Mutations in a nanobody directed at DsrE

The target is the bacterial sulfur reduction protein DsrE: MSNTFCVTITHCKTDGDKATLGFVVANAAQGSEKQTMVFLSSDGVYCAVPEEMVKINEGGPFAPLKDLVEKFIKAGGKIYVCTPCMKKRGITEADLIEGATPAGGAALVEWLSNGSPSVAY

The starting nanobody, numbered sequentially along its chain, is: QVQLVESGGGLVQPGRSLRLSCAASGYVRFFSYKAWYRQAPGKQRELVASITNRERINYADSVKGRFTISRDNGKNTVYLQMNSLKPEDTAVYYCNVGTDSYWGQGTQVTVSS

This is the structural model for those sequences.
Amino acid sequence: MSNTFCVTITHCKTDGDKATLGFVVANAAQGSEKQTMVFLSSDGVYCAVPEEMVKINEGGPFAPLKDLVEKFIKAGGKIYVCTPCMKKRGITEADLIEGATPAGGAALVEWLSNGSPSVAY
Amino acid sequence: QVQLVESGGGLVQPGRSLRLSCAASGYVRFFSYKAWYRQAPGKQRELVASITNRERINYADSVKGRFTISRDNGKNTVYLQMNSLKPEDTAVYYCNVGTDSYWGQGTQVTVSS
């Protein structure tokens, strides 16, 4: 039985609320001592692009996305970024935040196939 | 407010050393890719050294063994240690983060007797 968790996030610029909630849940999982991976795909890849990440601030009870992402990485969370989604958008590894890793769908499938529960945003 | 601020340039004699610093503020501090470029009068801007969050480091052939790029993430600063300076190292040195995304204003390095 794996003590891992996965959060998939497909929104950033298109829905800051979903990007924010995805990282709230990812931090909750990491804080519960589950090795947590966030897989960013589609528009969600922008969560790992500094100039886009800092624009997401839903307010109210929620921390800005940049704070949630930084906390997640400092806590040992893993962030994978869909490589073909990056290519489609002209994003290179040099454009990513520190702590984020380009990866393909095979990496996501492998993580989940080892019995990791997941949630999607 | 985003800024990249270079410092540490100056006039030095051949064979001497300088250490350049580039302090990042605002969201540009989050970029994994950090680099130093230089531009001599009448020449195109060229990569000198680069470093990423995986400590993948690249150097231009002309500076290998003499220059060292490093970073201090606690201070949001990237450094270029330049040893055994030669007149051909004379240039304006620019800090860059994110491929072609953000640039500092540059710091002059002049190596001359």

Every structure and effect described here comes from computational prediction, and none is measured.

The first mutant changes the binder's phenylalanine 30 to glutamate in CDR1 and arginine 54 to isoleucine in CDR2. Phe30 rests against target Pro50, Met53, Val54 and Lys66 and shares a backbone hydrogen bond with Glu98, while Arg54 forms a salt bridge with target Glu93 and touches Thr101. Modeling suggests a large loss of affinity against the starting design, our initial reference. No reliable placement emerges; a charge on a greasy patch or the missing salt bridge could be responsible.

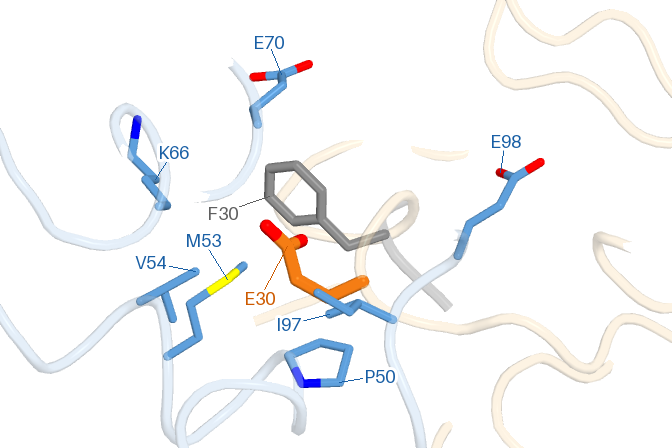
Phenylalanine 30 to glutamate, overlaid on the reference pose (old side chain gray, new orange), with target Pro50, Met53, Val54 and Lys66 in blue. Throughout, dashed lines are the polar contacts of just the one model drawn; a bond that most other predictions lack is treated as absent in the text.

The next mutation is phenylalanine 31 to methionine, replacing a CDR1 ring that lies against target Pro50 and Asp95. Should the binder carry it, affinity is expected to fall sharply. The complex becomes uncertain, and since methionine is also hydrophobic, the flat, rigid shape of the ring probably matters.

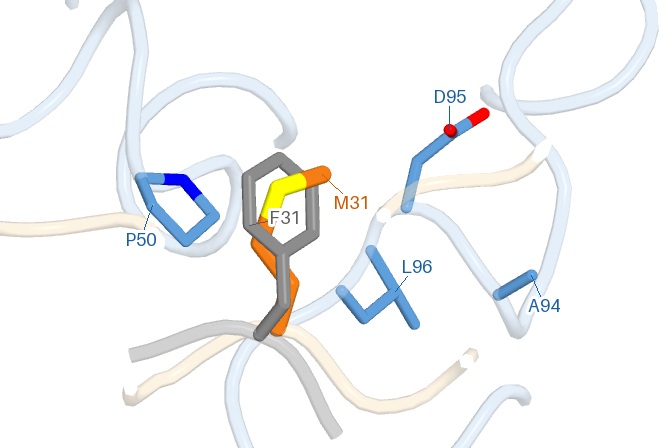
Phenylalanine 31 to methionine, beside target Pro50, Ala94, Asp95 and Leu96.

Phenylalanine 30 to tyrosine adds a hydroxyl to the binder ring that meets target Pro50, Met53, Val54 and Lys66. This mutant roughly ties with the reference on predicted affinity and is set aside. Tyr30 keeps the backbone bond and all that packing except Lys66, while binder Arg54 leaves target Thr101. The patch apparently tolerates the hydroxyl without rewarding it.

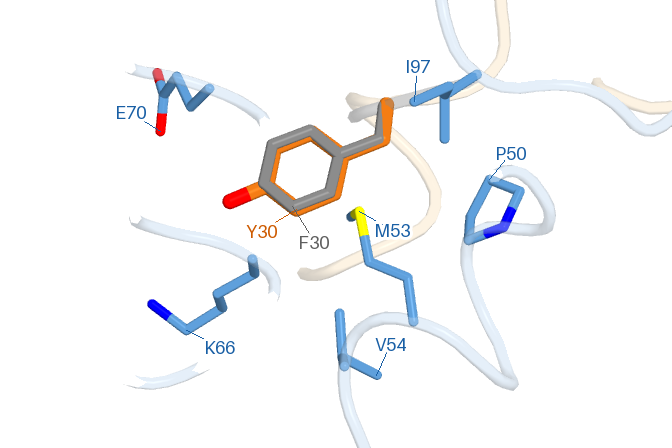
Phenylalanine 30 to tyrosine, beside target Pro50, Met53, Val54 and Lys66.

Tyrosine 27 to asparagine comes with phenylalanine 31 to leucine, both in CDR1. Tyr27 covers target Pro50, Glu51 and Val54, and Phe31 meets Pro50 and Asp95. This form is predicted to perform far worse than the reference and cannot be docked with confidence. Removing two rings around Pro50 is a plausible cause, though their contributions cannot be separated.

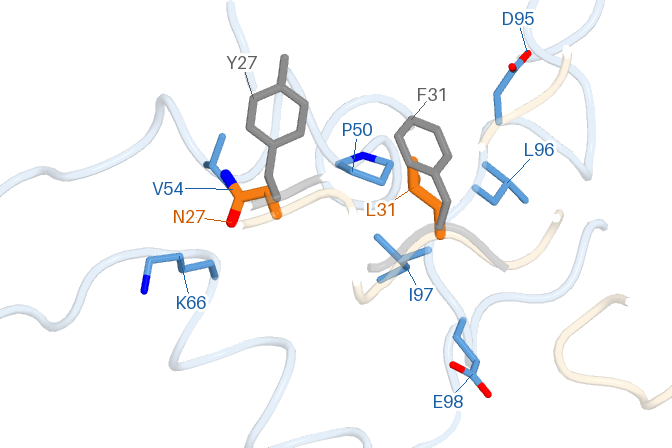
Tyrosine 27 to asparagine and phenylalanine 31 to leucine, overlaid on the reference pose near target Pro50, Val54 and Asp95.

Another CDR1 pair is phenylalanine 31 to isoleucine and serine 32 to threonine. Phe31 sits on target Pro50 and Asp95; Ser32 touches target Glu98 and bonds to the Leu96 backbone through both its own backbone and its hydroxyl. In the model, the binder loses much of its affinity and has no well-defined pose. Both new side chains branch close to the backbone, and either might fit poorly.

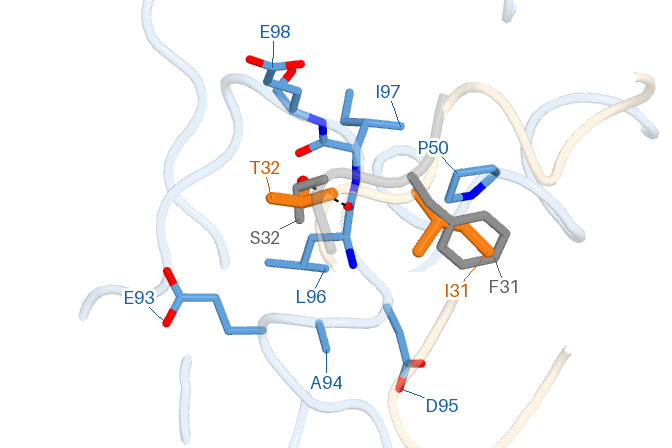
Phenylalanine 31 to isoleucine and serine 32 to threonine, beside target Pro50, Asp95, Leu96 and Glu98.

In CDR3, glycine 98 to leucine adds a side chain where the binder only grazes target Ala94. With this mutation, affinity is expected to drop steeply. No convincing pose remains, perhaps because there is little room here or because the loop needs glycine's backbone freedom.

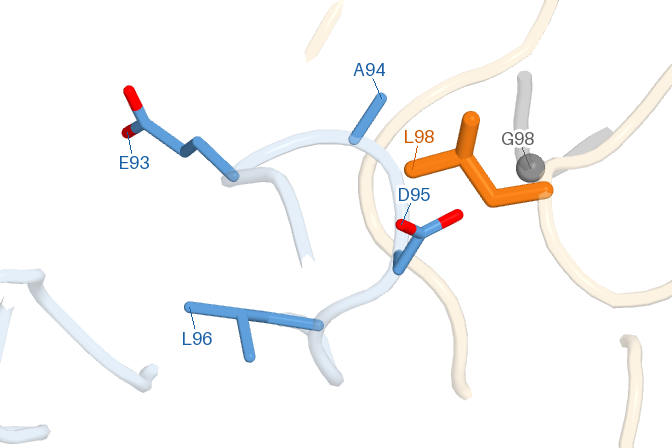
Glycine 98 to leucine, overlaid on the reference pose near target Glu93, Ala94 and Asp95.

Serine 32 to threonine now comes alone, at the binder residue that bonds to target Leu96 and touches Glu98. The mutant wins on predicted affinity and becomes the reference. Thr32 keeps the backbone pairing and nestles against target Ala94, Leu96 and Glu98, although the hydroxyl bond is gone and binder Phe30 leaves target Lys66. The added methyl probably improves the fit. This also points to Ile31 as the liability in the earlier pair.

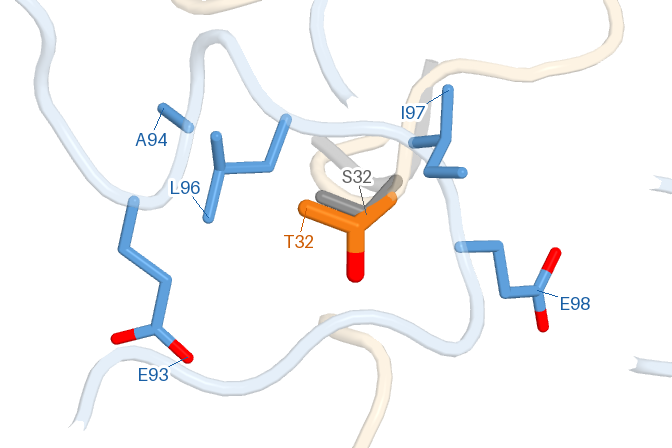
Serine 32 to threonine, beside target Ala94, Leu96 and Glu98.

On that background, arginine 29 to lysine joins phenylalanine 30 to histidine in CDR1. Arg29 pairs with target Glu70, close to the like-charged Lys66, and Phe30 now contacts target Pro50, Met53, Glu70 and Ile97. The computed performance is far below the reference, with no dependable placement. Histidine may be too polar for the patch, or lysine may serve Glu70 less well.

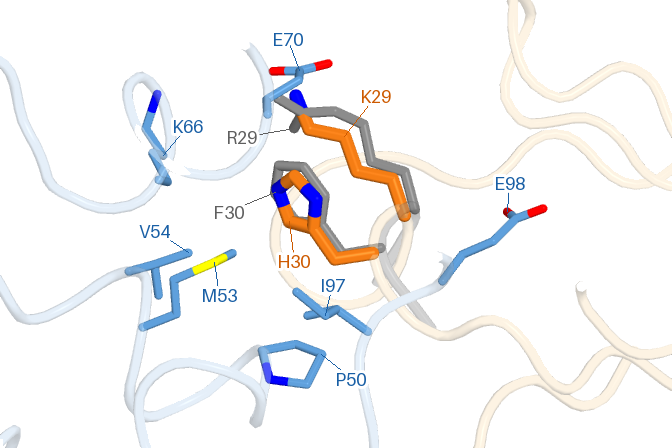
Arginine 29 to lysine and phenylalanine 30 to histidine, overlaid on the reference pose near target Pro50, Met53, Lys66 and Glu70.

Asparagine 53 to valine in CDR2 is combined with glycine 98 to isoleucine in CDR3. Asn53 leans on target Glu98 and bonds to the Ala100 backbone, while Gly98 brushes target Ala94 and Asp95. Modeling indicates a large loss of affinity and leaves the pose unresolved. Valine cannot make that side-chain hydrogen bond, but bulk at binder position 98 could be explanation enough.

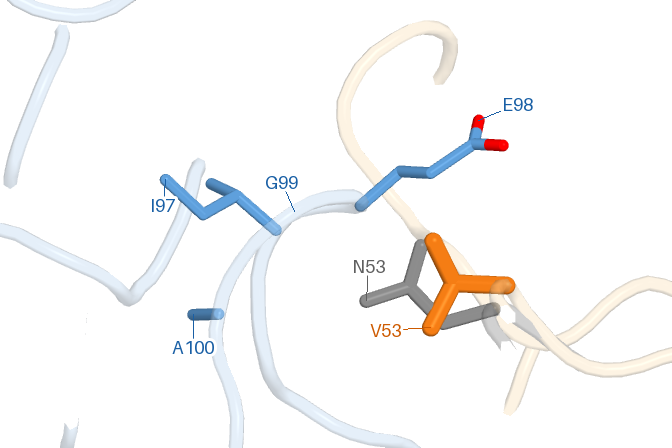
Asparagine 53 to valine, overlaid on the reference pose near target Glu98, Gly99 and Ala100.

Next, phenylalanine 31 to tyrosine accompanies threonine 52 to isoleucine. Binder Phe31 lies on target Pro50 and Asp95, whereas Thr52, in CDR2, has no consistent target contact. Should the binder carry both, its predicted affinity rises, and this mutant becomes the reference. Tyr31 preserves the ring's contacts, and Ile52 just reaches target Glu93. Elsewhere, binder Arg54 gains packing and a salt bridge with target Glu98, and binder Thr99 gains a hydrogen bond to target Thr92. The interface may have settled a little differently, but neither mutation can take the credit alone.

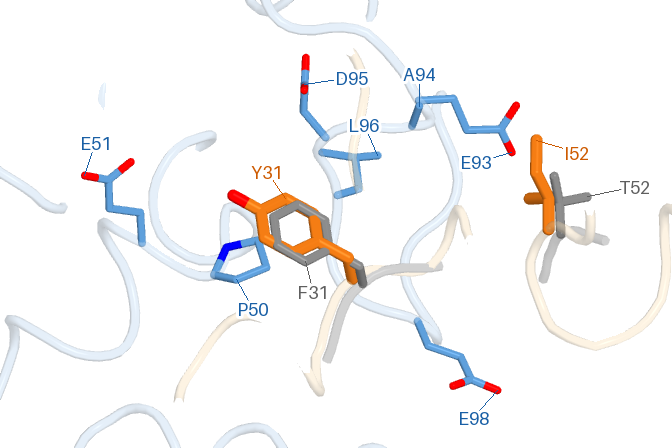
Phenylalanine 31 to tyrosine and threonine 52 to isoleucine, beside target Pro50, Glu93, Asp95 and Glu98.

Glycine 98 to phenylalanine places a ring where CDR3 skims target Ala94 and Asp95. Against the reference, it loses heavily on predicted affinity. Phe98 does contact Asp95, and binder Ile52 rests more fully on target Glu93, but neighboring binder Thr99 gives up its hydrogen bonds to target Thr92 and Asp95. The bulk probably displaces the loop, which would fit the leucine and isoleucine results too.

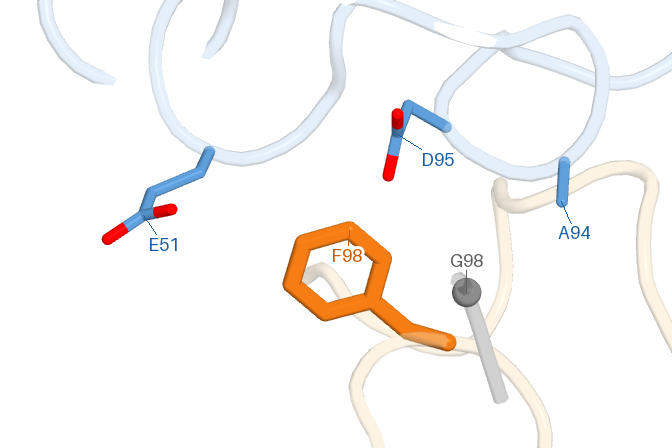
Glycine 98 to phenylalanine, beside target Glu51, Ala94 and Asp95.

Tyrosine 31 to aspartate exchanges the binder's ring on target Pro50 and Asp95 for a short acid. This form is predicted to bind far worse than the reference, and its position on the target is uncertain. The likely cost is again the missing ring, perhaps compounded by repulsion from Asp95.

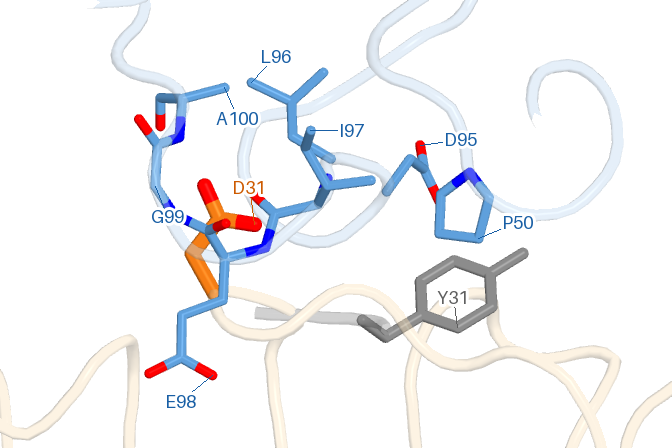
Tyrosine 31 to aspartate, overlaid on the reference pose near target Pro50, Asp95 and Leu96.

Threonine 99 to histidine alters the CDR3 residue that hydrogen-bonds to target Thr92 and Asp95. Modeling suggests that affinity is about retained, and the reference keeps Thr99. His99 trades those bonds for contact with target Ala94, while binder Lys34 gains a salt bridge to target Glu98. The gains may offset the losses.

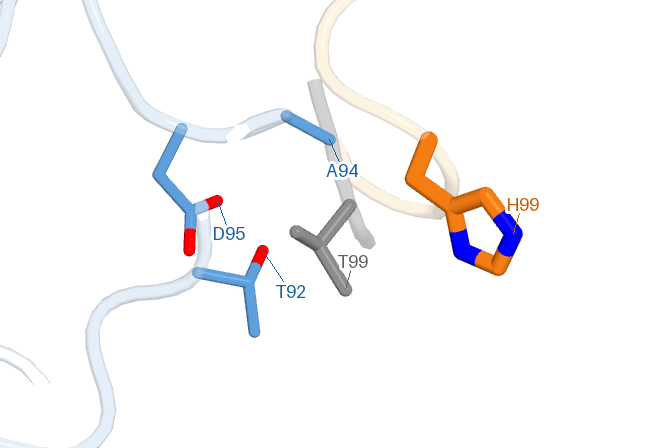
Threonine 99 to histidine, beside target Thr92, Ala94 and Asp95.

Phenylalanine 30 to leucine puts a smaller aliphatic group where the binder's ring currently meets target Pro50, Met53, Val54, Lys66 and Glu70. With it, affinity is expected to rise, and the mutant becomes the reference. Leu30 lies against target Pro50, Lys66, Glu70 and Ile97 and holds the backbone bond to Glu98, while binder Tyr31 gains a hydrogen bond to the backbone of target Glu51. This site seems to need hydrophobic character more than a ring, and the smaller group may let its neighbor settle.

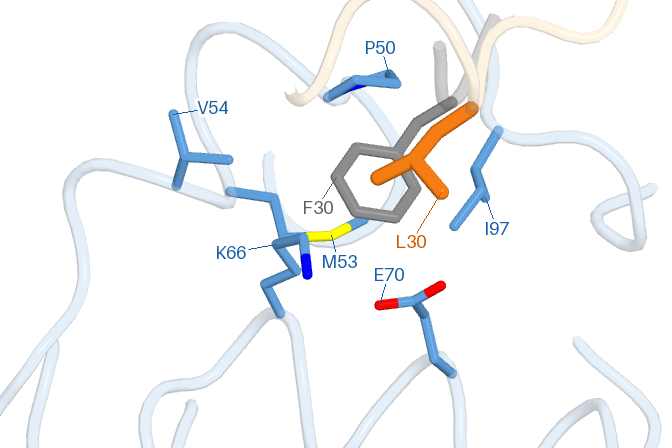
Phenylalanine 30 to leucine, beside target Pro50, Lys66, Glu70 and Ile97.

Lysine 34 to glycine removes a side chain at the end of CDR1 that makes only glancing contact with target Glu98. The mutant trails the reference by a wide margin in predicted affinity, with no trustworthy pose. So light a contact does not explain this; glycine may loosen the strand, or the positive charge may matter near an acidic surface.

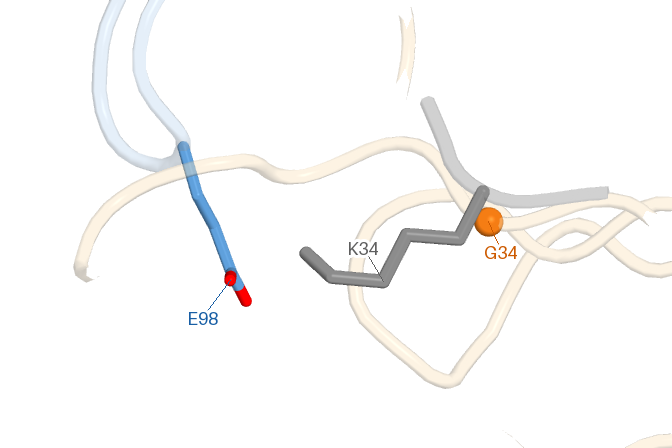
Lysine 34 to glycine, overlaid on the reference pose near target Glu98.

Threonine 99 to histidine returns on the Leu30 background, where binder Thr99 still bonds to target Thr92 and Asp95. It is predicted to perform on a par with the reference and is not kept. His99 again rests on target Ala94, and binder Tyr102 loses its hydrogen bond to target Glu51. The contacts leave it unclear why these losses cost so little.

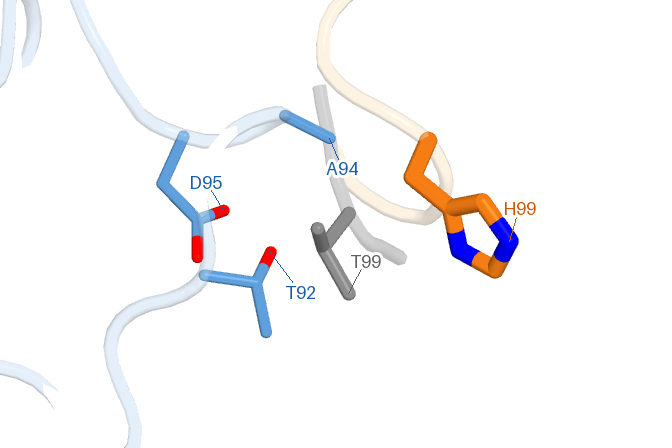
Threonine 99 to histidine, with target Thr92, Ala94 and Asp95.

The best design overall combines phenylalanine 30 to leucine, phenylalanine 31 to tyrosine, serine 32 to threonine and threonine 52 to isoleucine. It is predicted to bind far better than the start, with moderate confidence in the modeled interface.

Its sequence is: QVQLVESGGGLVQPGRSLRLSCAASGYVRLYTYKAWYRQAPGKQRELVASIINRERINYADSVKGRFTISRDNGKNTVYLQMNSLKPEDTAVYYCNVGTDSYWGQGTQVTVSS

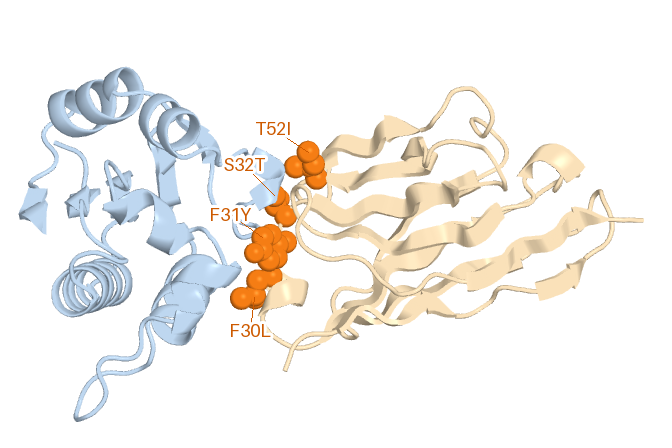
The final complex, with the target pale blue, the binder pale orange and the side chains that differ from the start as orange spheres.

The predictions favor a binder whose CDR1 covers the patch around target Pro50 and pairs its backbone with target Leu96 and Glu98. In the binder, that means a hydrophobic residue at position 30, with leucine the best tried, an aromatic ring at 31 and threonine at 32. Tyr31 and Ile52 are supported as an improvement only together, and Tyr27 adds further cover over target Pro50. Around this core, binder arginines 29, 54, 56 and 71 meet target Glu70, Glu93 and Glu98, and CDR3 supplies hydrogen bonds from Tyr102 and Thr99, though histidine serves about as well at 99. The predictions argue against losing the ring at 31, adding bulk at Gly98 or reducing Lys34 to glycine. They also disfavor charged or strongly polar residues at 30, although that evidence comes only from double mutants.